# Designing a minibinder against a Priestia DUF1433 domain-containing protein

Target sequence: MSDQELAEQHGKKMKPAIKKLLKEQDINHFITSIHFEDDIYINPMGHIIVDGYVNNDPKYSFSADLLMTSKEVGSLSTSPELSEKFIDKDEEARLLKEAEEEDKQNSGK

Starting binder: NSKFIIRNVIGTIRYLNRIKKSGKKDEKTEKREKRLERQLMYLLKEMKKKKVPIDKKEAKLLKKLMPGIDNEAIKKAIKAILA

Co-folded model of the target and the binder:
Amino acid sequence: MSDQELAEQHGKKMKPAIKKLLKEQDINHFITSIHFEDDIYINPMGHIIVDGYVNNDPKYSFSADLLMTSKEVGSLSTSPELSEKFIDKDEEARLLKEAEEEDKQNSGK
Amino acid sequence: NSKFIIRNVIGTIRYLNRIKKSGKKDEKTEKREKRLERQLMYLLKEMKKKKVPIDKKEAKLLKKLMPGIDNEAIKKAIKAILA
Repeated sequence: MSDQELAEQHGKKMKPAIKKLLKEQDINHFITSIHFEDDIYINPMGHIIVDGYVNNDPKYSFSADLLMTSKEVGSLSTSPELSEKFIDKDEEARLLKEAEEEDKQNSGK
Repeated sequence: NSKFIIRNVIGTIRYLNRIKKSGKKDEKTEKREKRLERQLMYLLKEMKKKKVPIDKKEAKLLKKLMPGIDNEAIKKAIKAILA
């Protein structure tokens, strides 16, 4: 069995784990549907890549990085548009406000 | 898009912090934390190698998120891209 065939088999098996990770990050309940691209491939680092998108809109895309030897997703990357939907906006605003106040104190303005 | 890699760095840090805050210490959770830390180191090294620009808002977020990070290698890598 070729490396590509093994990668496709493993990537298909890992789809439920990828869905679980997406739902765990989806604190704002933005995701209504998940689509996986058919093309499962091996990147230059030898990792198995499963791409997809949510809500029937390819700009809300994700890429899962898998190892052949692991039953767990190695990492999950999301497009900037999708990542924005996972943000706790109140937390972000608070962190930025605190950082701005600290910069004023440290700069001696 | 220059925002792609930095947003994934910030998002990964936030996710790691949520996992730690959950209090789960089982083997699956520990393996996921280690895997995320390796991916985070990879992204940070790529940001430095490619000199990915970091805007003012992104730098502020990274600085505010850094105290929650207990991995010293990751902290050092973040400082290197902010320098």

All structures and binding outcomes here come from a model, and none has been measured.

## Binder helices 1 and 2

The first candidate carries Y15Q, and the prediction is a plain improvement in binding. The starting design has no reliable placement on the target. With the replacement it gains one, in which Q15, on binder helix 1, rests against target Q25 and hydrogen-bonds to it. An amide can both donate and accept hydrogen bonds, which may suit this polar partner better than a bulky aromatic ring does. This candidate becomes the parent sequence.

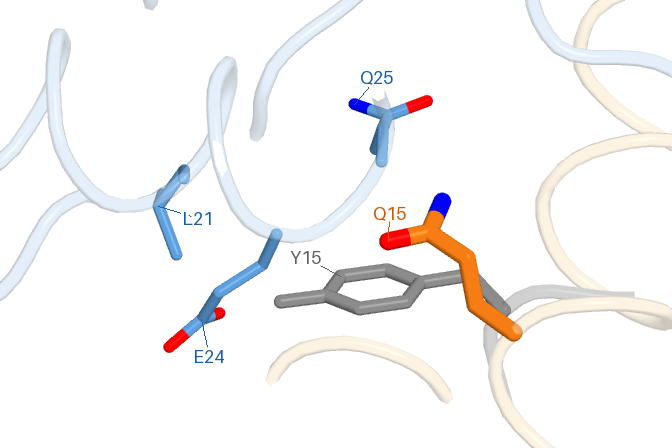
Y15Q near target L21, E24 and Q25, with the old side chain in gray, the new one in orange and target residues in blue. Each close-up shows one of several predicted models, with close polar atoms joined by dashes; the text follows the consensus of the predictions, so the two can differ.

In the K28S candidate, modelled binding is about as strong as in the parent sequence. K28, on binder helix 2, sits close to target K20, positive charge against positive charge. Serine removes that pairing but makes no lasting contact itself, and binder R7 loses its packing on target P80. The gain and loss may cancel, and K28 stays.

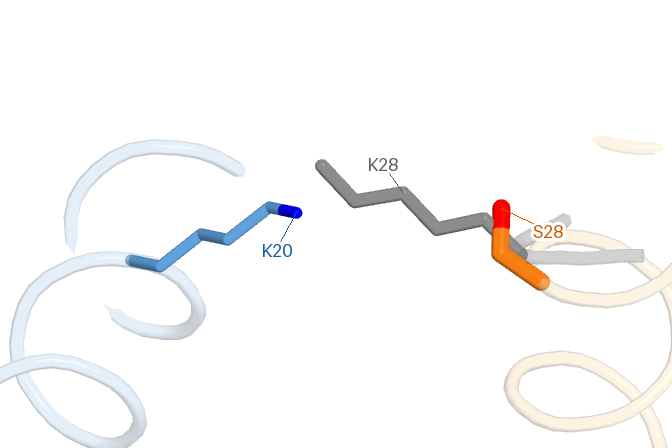
K28S beside target K20.

With N8S, the binder is expected to fall far behind the parent sequence. N8, on helix 1, lies against S77 in a target strand and hydrogen-bonds to T78, including its backbone. With serine, the model can no longer place the binder reliably. The shorter side chain probably cannot reach the same partners, so N8 is kept.

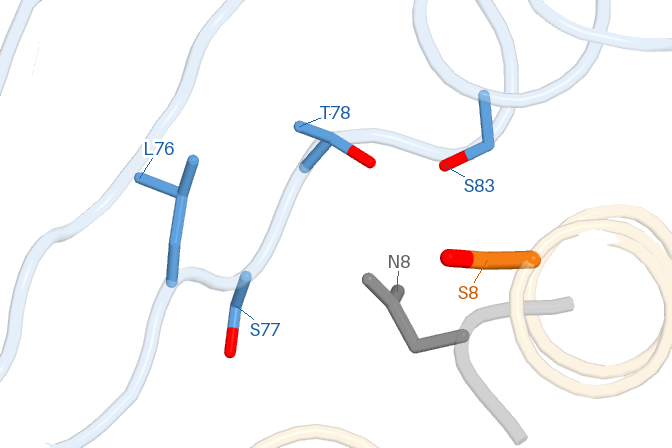
N8S with target L76, S77, T78 and S83.

Per the model, K28R severely impairs recognition of the target. Arginine keeps the positive charge that lysine holds near target K20, on a larger group, and no dependable pose remains. Since serine is tolerated here, added bulk combined with repulsion is a plausible cause. The replacement is dropped.

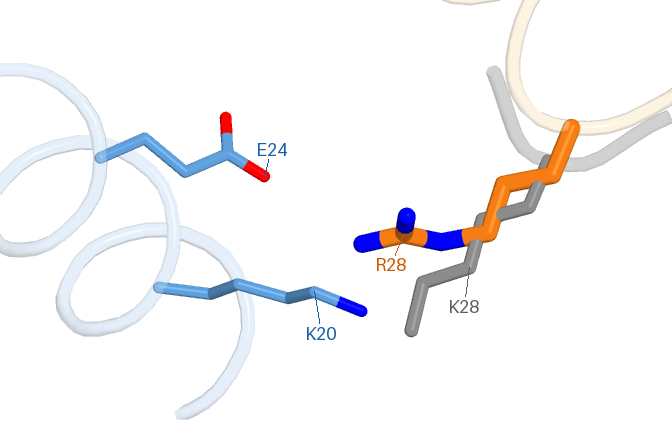
K28R near target K20 and E24.

F4W comes out as a large predicted improvement. F4, early in helix 1, lies across target S77, T78, S79 and P80, where the strand runs through a loop into a helix. Tryptophan touches the same residues, and its broader ring presumably covers them more fully. The gain comes even though binder L61 loses contact with target L95. W4 joins Q15 in the parent sequence.

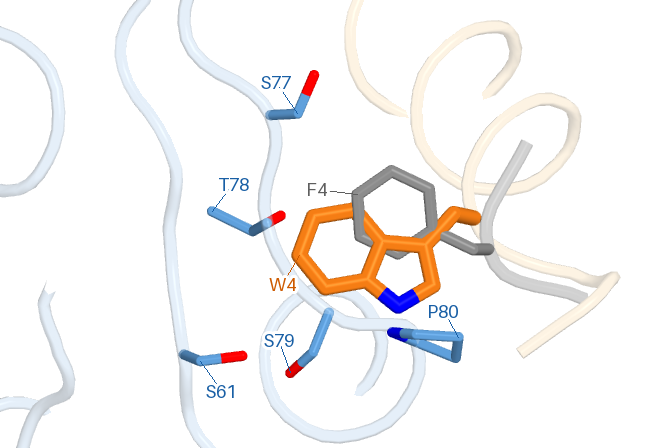
F4W with target S61 and S77 through P80.

## Helix 3, the loop before it and position 4

In the K64Q candidate, computed binding is far weaker than in the parent sequence. K64, on binder helix 3, lies along L95, E98 and A99 of a target helix and forms salt bridges with E98 and E102. Lysine suits this site because it offers a hydrocarbon stem for packing and a positive tip for the glutamates. Glutamine is shorter and neutral, and with it the pose becomes uncertain. K64 stays.

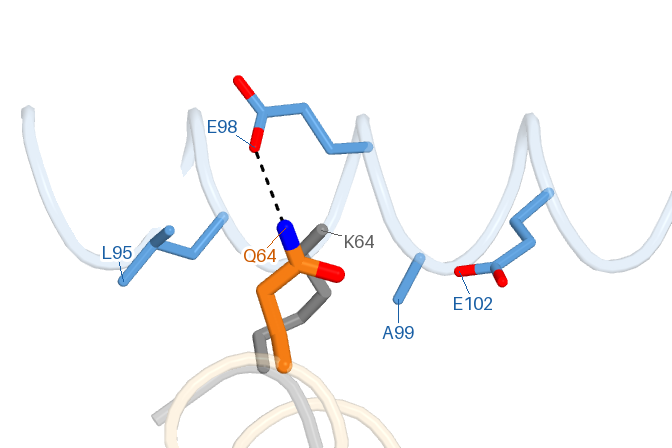
K64Q facing target L95, E98, A99 and E102.

A binder carrying D55P is expected to do far worse than the parent sequence. Position 55 is in the binder loop ahead of helix 3, and neither residue makes a steady contact with the target, so the contacts do not explain the result. Proline might constrain the loop in a way that misplaces the helix. D55 is retained.

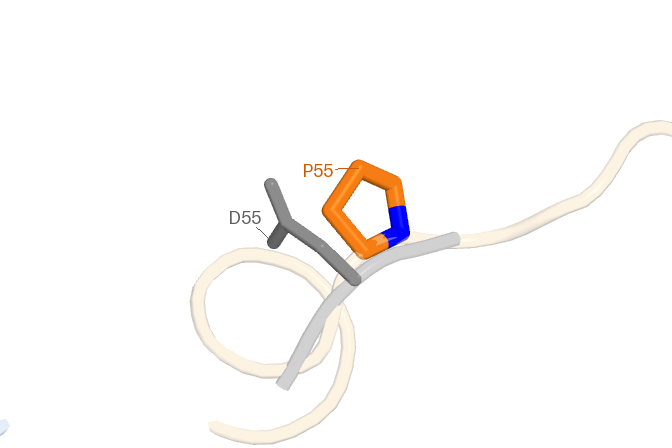
D55P, with no target residue close enough to be drawn.

The model suggests that W4Y badly damages recognition. The tryptophan's packing on target S77 through P80 gives way to an unreliable pose. Size alone is an unlikely explanation, because the similarly sized phenylalanine does support a pose here. Tyrosine's hydroxyl may be poorly accommodated, and W4 remains.

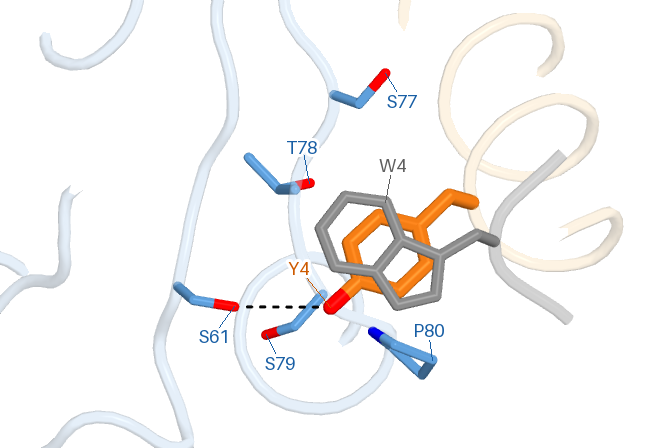
W4Y with target S61 and S77 through P80.

For L61F, the prediction is a large impairment. Binder L61, on helix 3, packs against target E92 and L96, and with phenylalanine the model finds no convincing placement. Both side chains are hydrophobic, so the difficulty is probably shape: a rigid ring may not fit where the branched leucine does. L61 is kept.

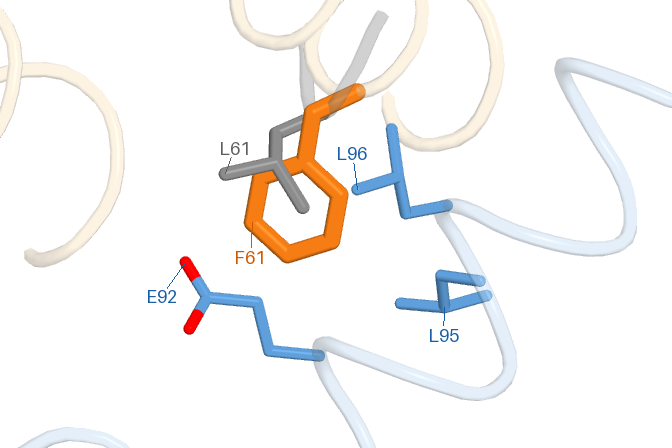
L61F facing target E92, L95 and L96.

## Charged side chains across the helices

In the R14S/R38G/K60E candidate, modelled binding is far weaker than in the parent sequence. On binder helix 1, R14 packs against target I87 and pairs with E92. On helix 2, R38 pairs with target E72, and on helix 3, K60 touches target A99 and pairs with E100. The replacements remove these positive charges, add a negative one by an acidic helix and introduce a glycine that could loosen helix 2. The pose is no longer trustworthy, but the blame cannot be assigned to any one change. None is kept.

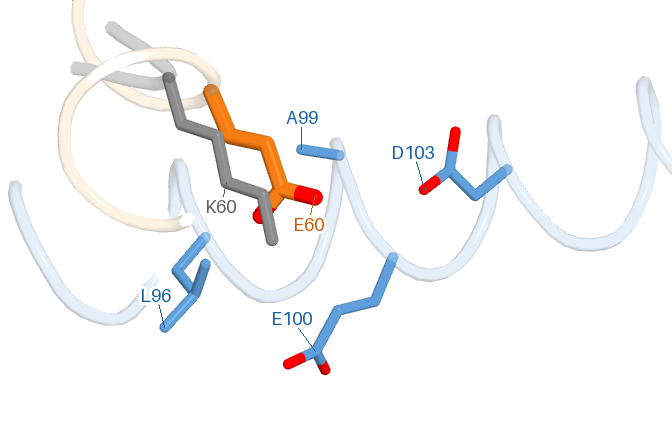
K60E near target L96, A99, E100 and D103.

With R18Q, the binder should plainly underperform the parent sequence, according to the model. R18, on helix 1, packs against I27 in a target loop, whereas glutamine only grazes target E24 and I27. Arginine makes no salt bridge here, so its value probably lies in its reach and packing surface. R18 stays.

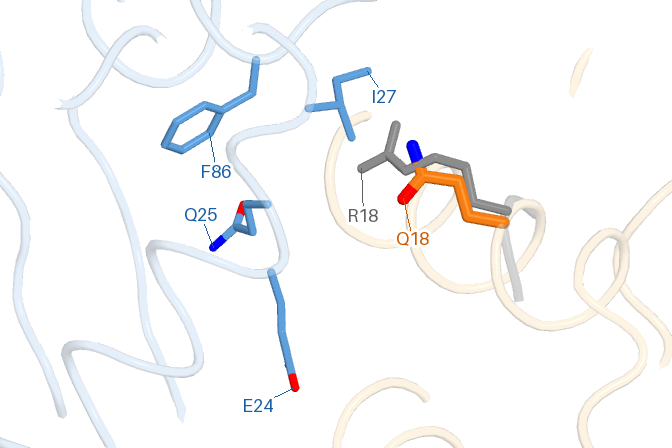
R18Q with target E24, Q25, I27 and F86.

Per the model, R7A/K28E/K60L plainly enhances recognition. On helix 1, A7 keeps the arginine's contact with target P80 but gives up its salt bridge to target E84. On helix 2, E28 turns the repulsion with target K20 into a salt bridge, although it now sits near the like charge of target E24. On helix 3, L60 still packs on target A99 but cannot pair with E100 as lysine did. Binder K3 also loses its packing on target P80.

The charge reversal is an attractive explanation, but no candidate isolates it. What we can say is that the bridges to target E84 and E100 are dispensable in this combination. All three replacements enter the parent sequence.

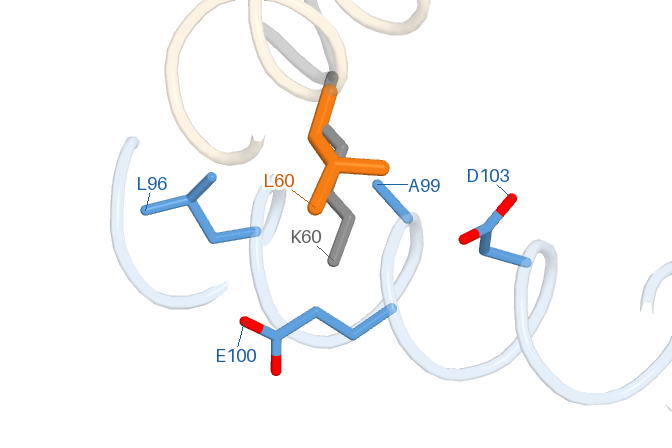
K60L near target L96, A99, E100 and D103.

## The start of helix 1 and the length of helix 2

Y42S is predicted to be a wash. Neither tyrosine nor serine at this position on binder helix 2 holds a contact with the target, which fits the lack of effect. The parent sequence keeps Y42.

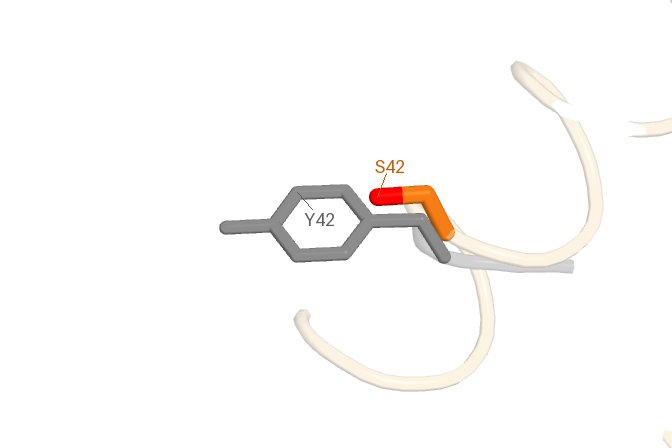
Y42S, with no target residue close enough to be drawn.

In the K3A candidate, computed binding is about equal to that of the parent sequence. Lysine and alanine alike only brush target P80 from the start of helix 1, so the long charged side chain appears to add little. K3 is left in place.

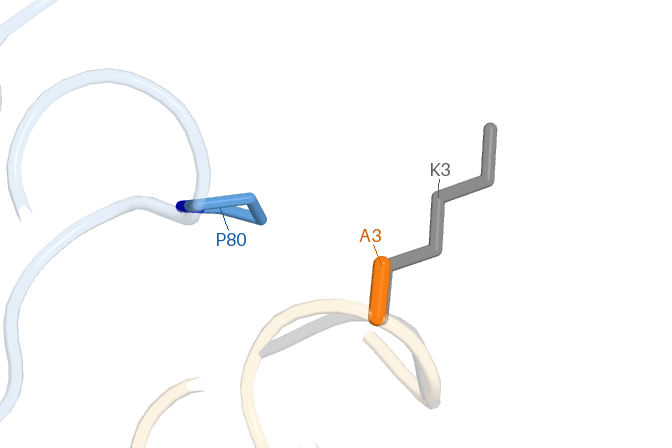
K3A beside target P80.

With E28D/R35W/K64E, the binder is expected to trail the parent sequence by a wide margin. The shorter D28 loses the salt bridge to target K20 and makes no steady contact. Binder R35, on helix 2, packs on target L21 and G74, whereas tryptophan only skims S75. Binder E64 still touches target L95 but loses the packing on E98 and A99 and the bridges to E98 and E102. The pose shifts, and binder L61 comes away from target E92. The earlier K64Q result makes position 64 a suspect, though all three changes may contribute. None is carried forward.

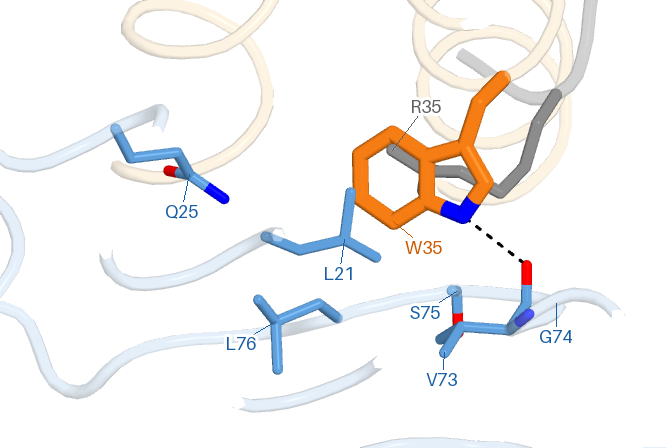
R35W with target L21, Q25 and V73 through L76.

The model has W4N greatly weakening recognition. Where tryptophan spans target S77 through P80, asparagine reaches only P80. Although this patch is rich in hydroxyls, it seems to reward a broad ring more than a small polar group. W4 stays.

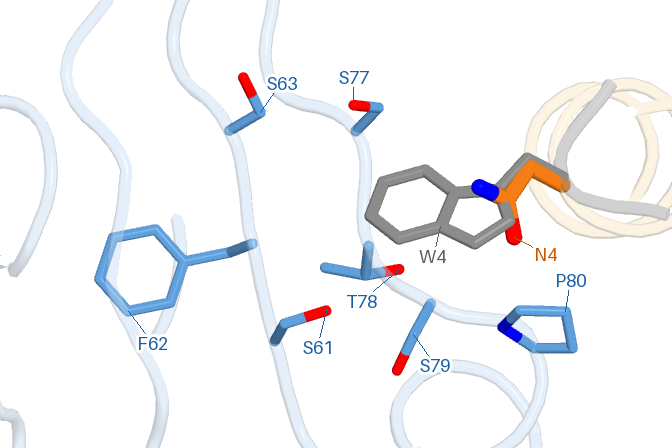
W4N with target S61 through S63 and S77 through P80.

For N8Q/R32Q/Q39E, the prediction is a large impairment. Binder Q8 keeps the asparagine's packing on target S77 and its bond to the T78 backbone, and adds hydrogen bonds to T78 and S83. On helix 2, R32 packs against target E24 and forms a salt bridge with it, which glutamine reduces to a hydrogen bond. Binder E39 still touches target S75 but loses the glutamine's bond to the L76 backbone, perhaps because a carboxylate cannot donate one. The helix 2 losses may outweigh the new bonds, but the effects cannot be separated. The parent sequence is unchanged.

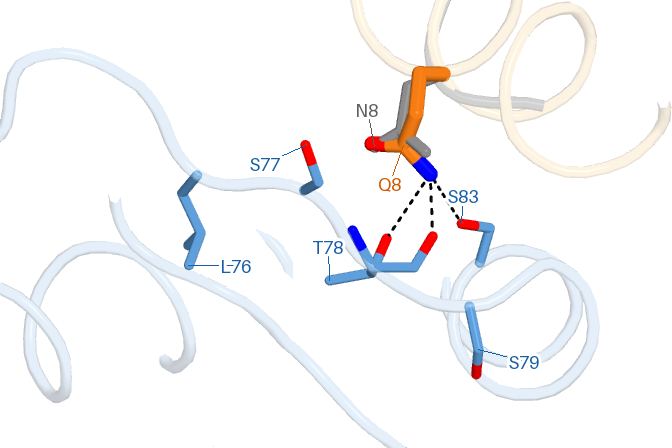
N8Q with target L76 through S79 and S83.

With S2A, the binder is predicted to track the parent sequence closely. Neither residue at this position on helix 1 engages the target steadily, and S2 is retained.

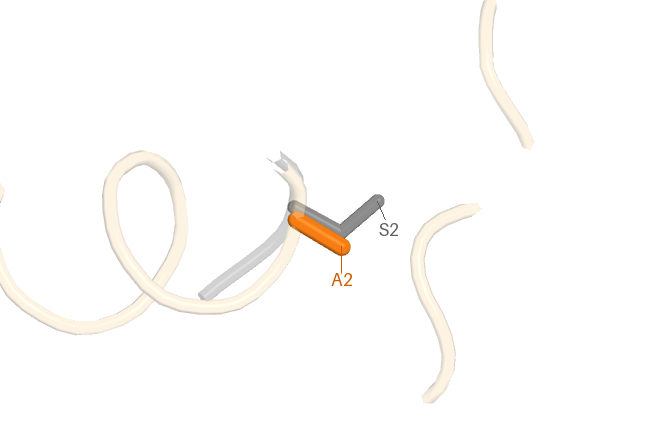
S2A, with no target residue close enough to be drawn.

## The whole interface

The best design carries F4W/R7A/Y15Q/K28E/K60L. It is predicted to bind far better than the starting design, and the model is confident of its interface.

Final binder: NSKWIIANVIGTIRQLNRIKKSGKKDEETEKREKRLERQLMYLLKEMKKKKVPIDKKEALLLKKLMPGIDNEAIKKAIKAILA

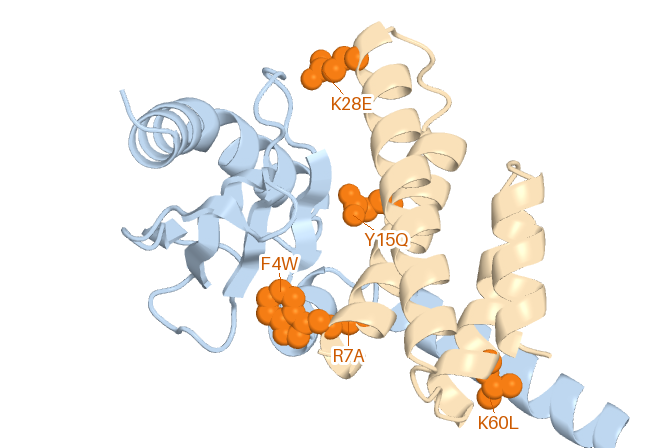
The final complex, with the target in pale blue, the binder in pale orange and side chains that differ from the start as orange spheres.

On binder helix 1, the predictions favor tryptophan at position 4 to cover target S77 through P80, and asparagine at 8 to reach the T78 backbone. They also favor an amide at 15 for target Q25 and a long side chain at 18 for target I27. Binder R14 bridges to target E92, though it is never tested alone.

On helix 2, the favored design matches charges: binder E28 with target K20, K31 with target E72, and R32 with target E24. Binder R35 packs on target L21 and G74, and Q39 bonds to the target L76 backbone. Support for these choices comes from combined replacements or the modelled structure alone.

On helix 3, the predictions favor leucine at 61 and lysine at 64, in keeping with a target helix that is both hydrophobic and acidic. Binder L60 and L65 add packing on target A99 and L95, and K57 pairs with target E92.

The predictions disfavor tyrosine or asparagine at binder position 4, serine at 8, glutamine at 18 or 64, arginine at 28, proline at 55 and phenylalanine at 61. Positions 2, 3 and 42 tolerate the small residues tried, but the result at 55 shows that lying outside the interface does not make a position safe to change.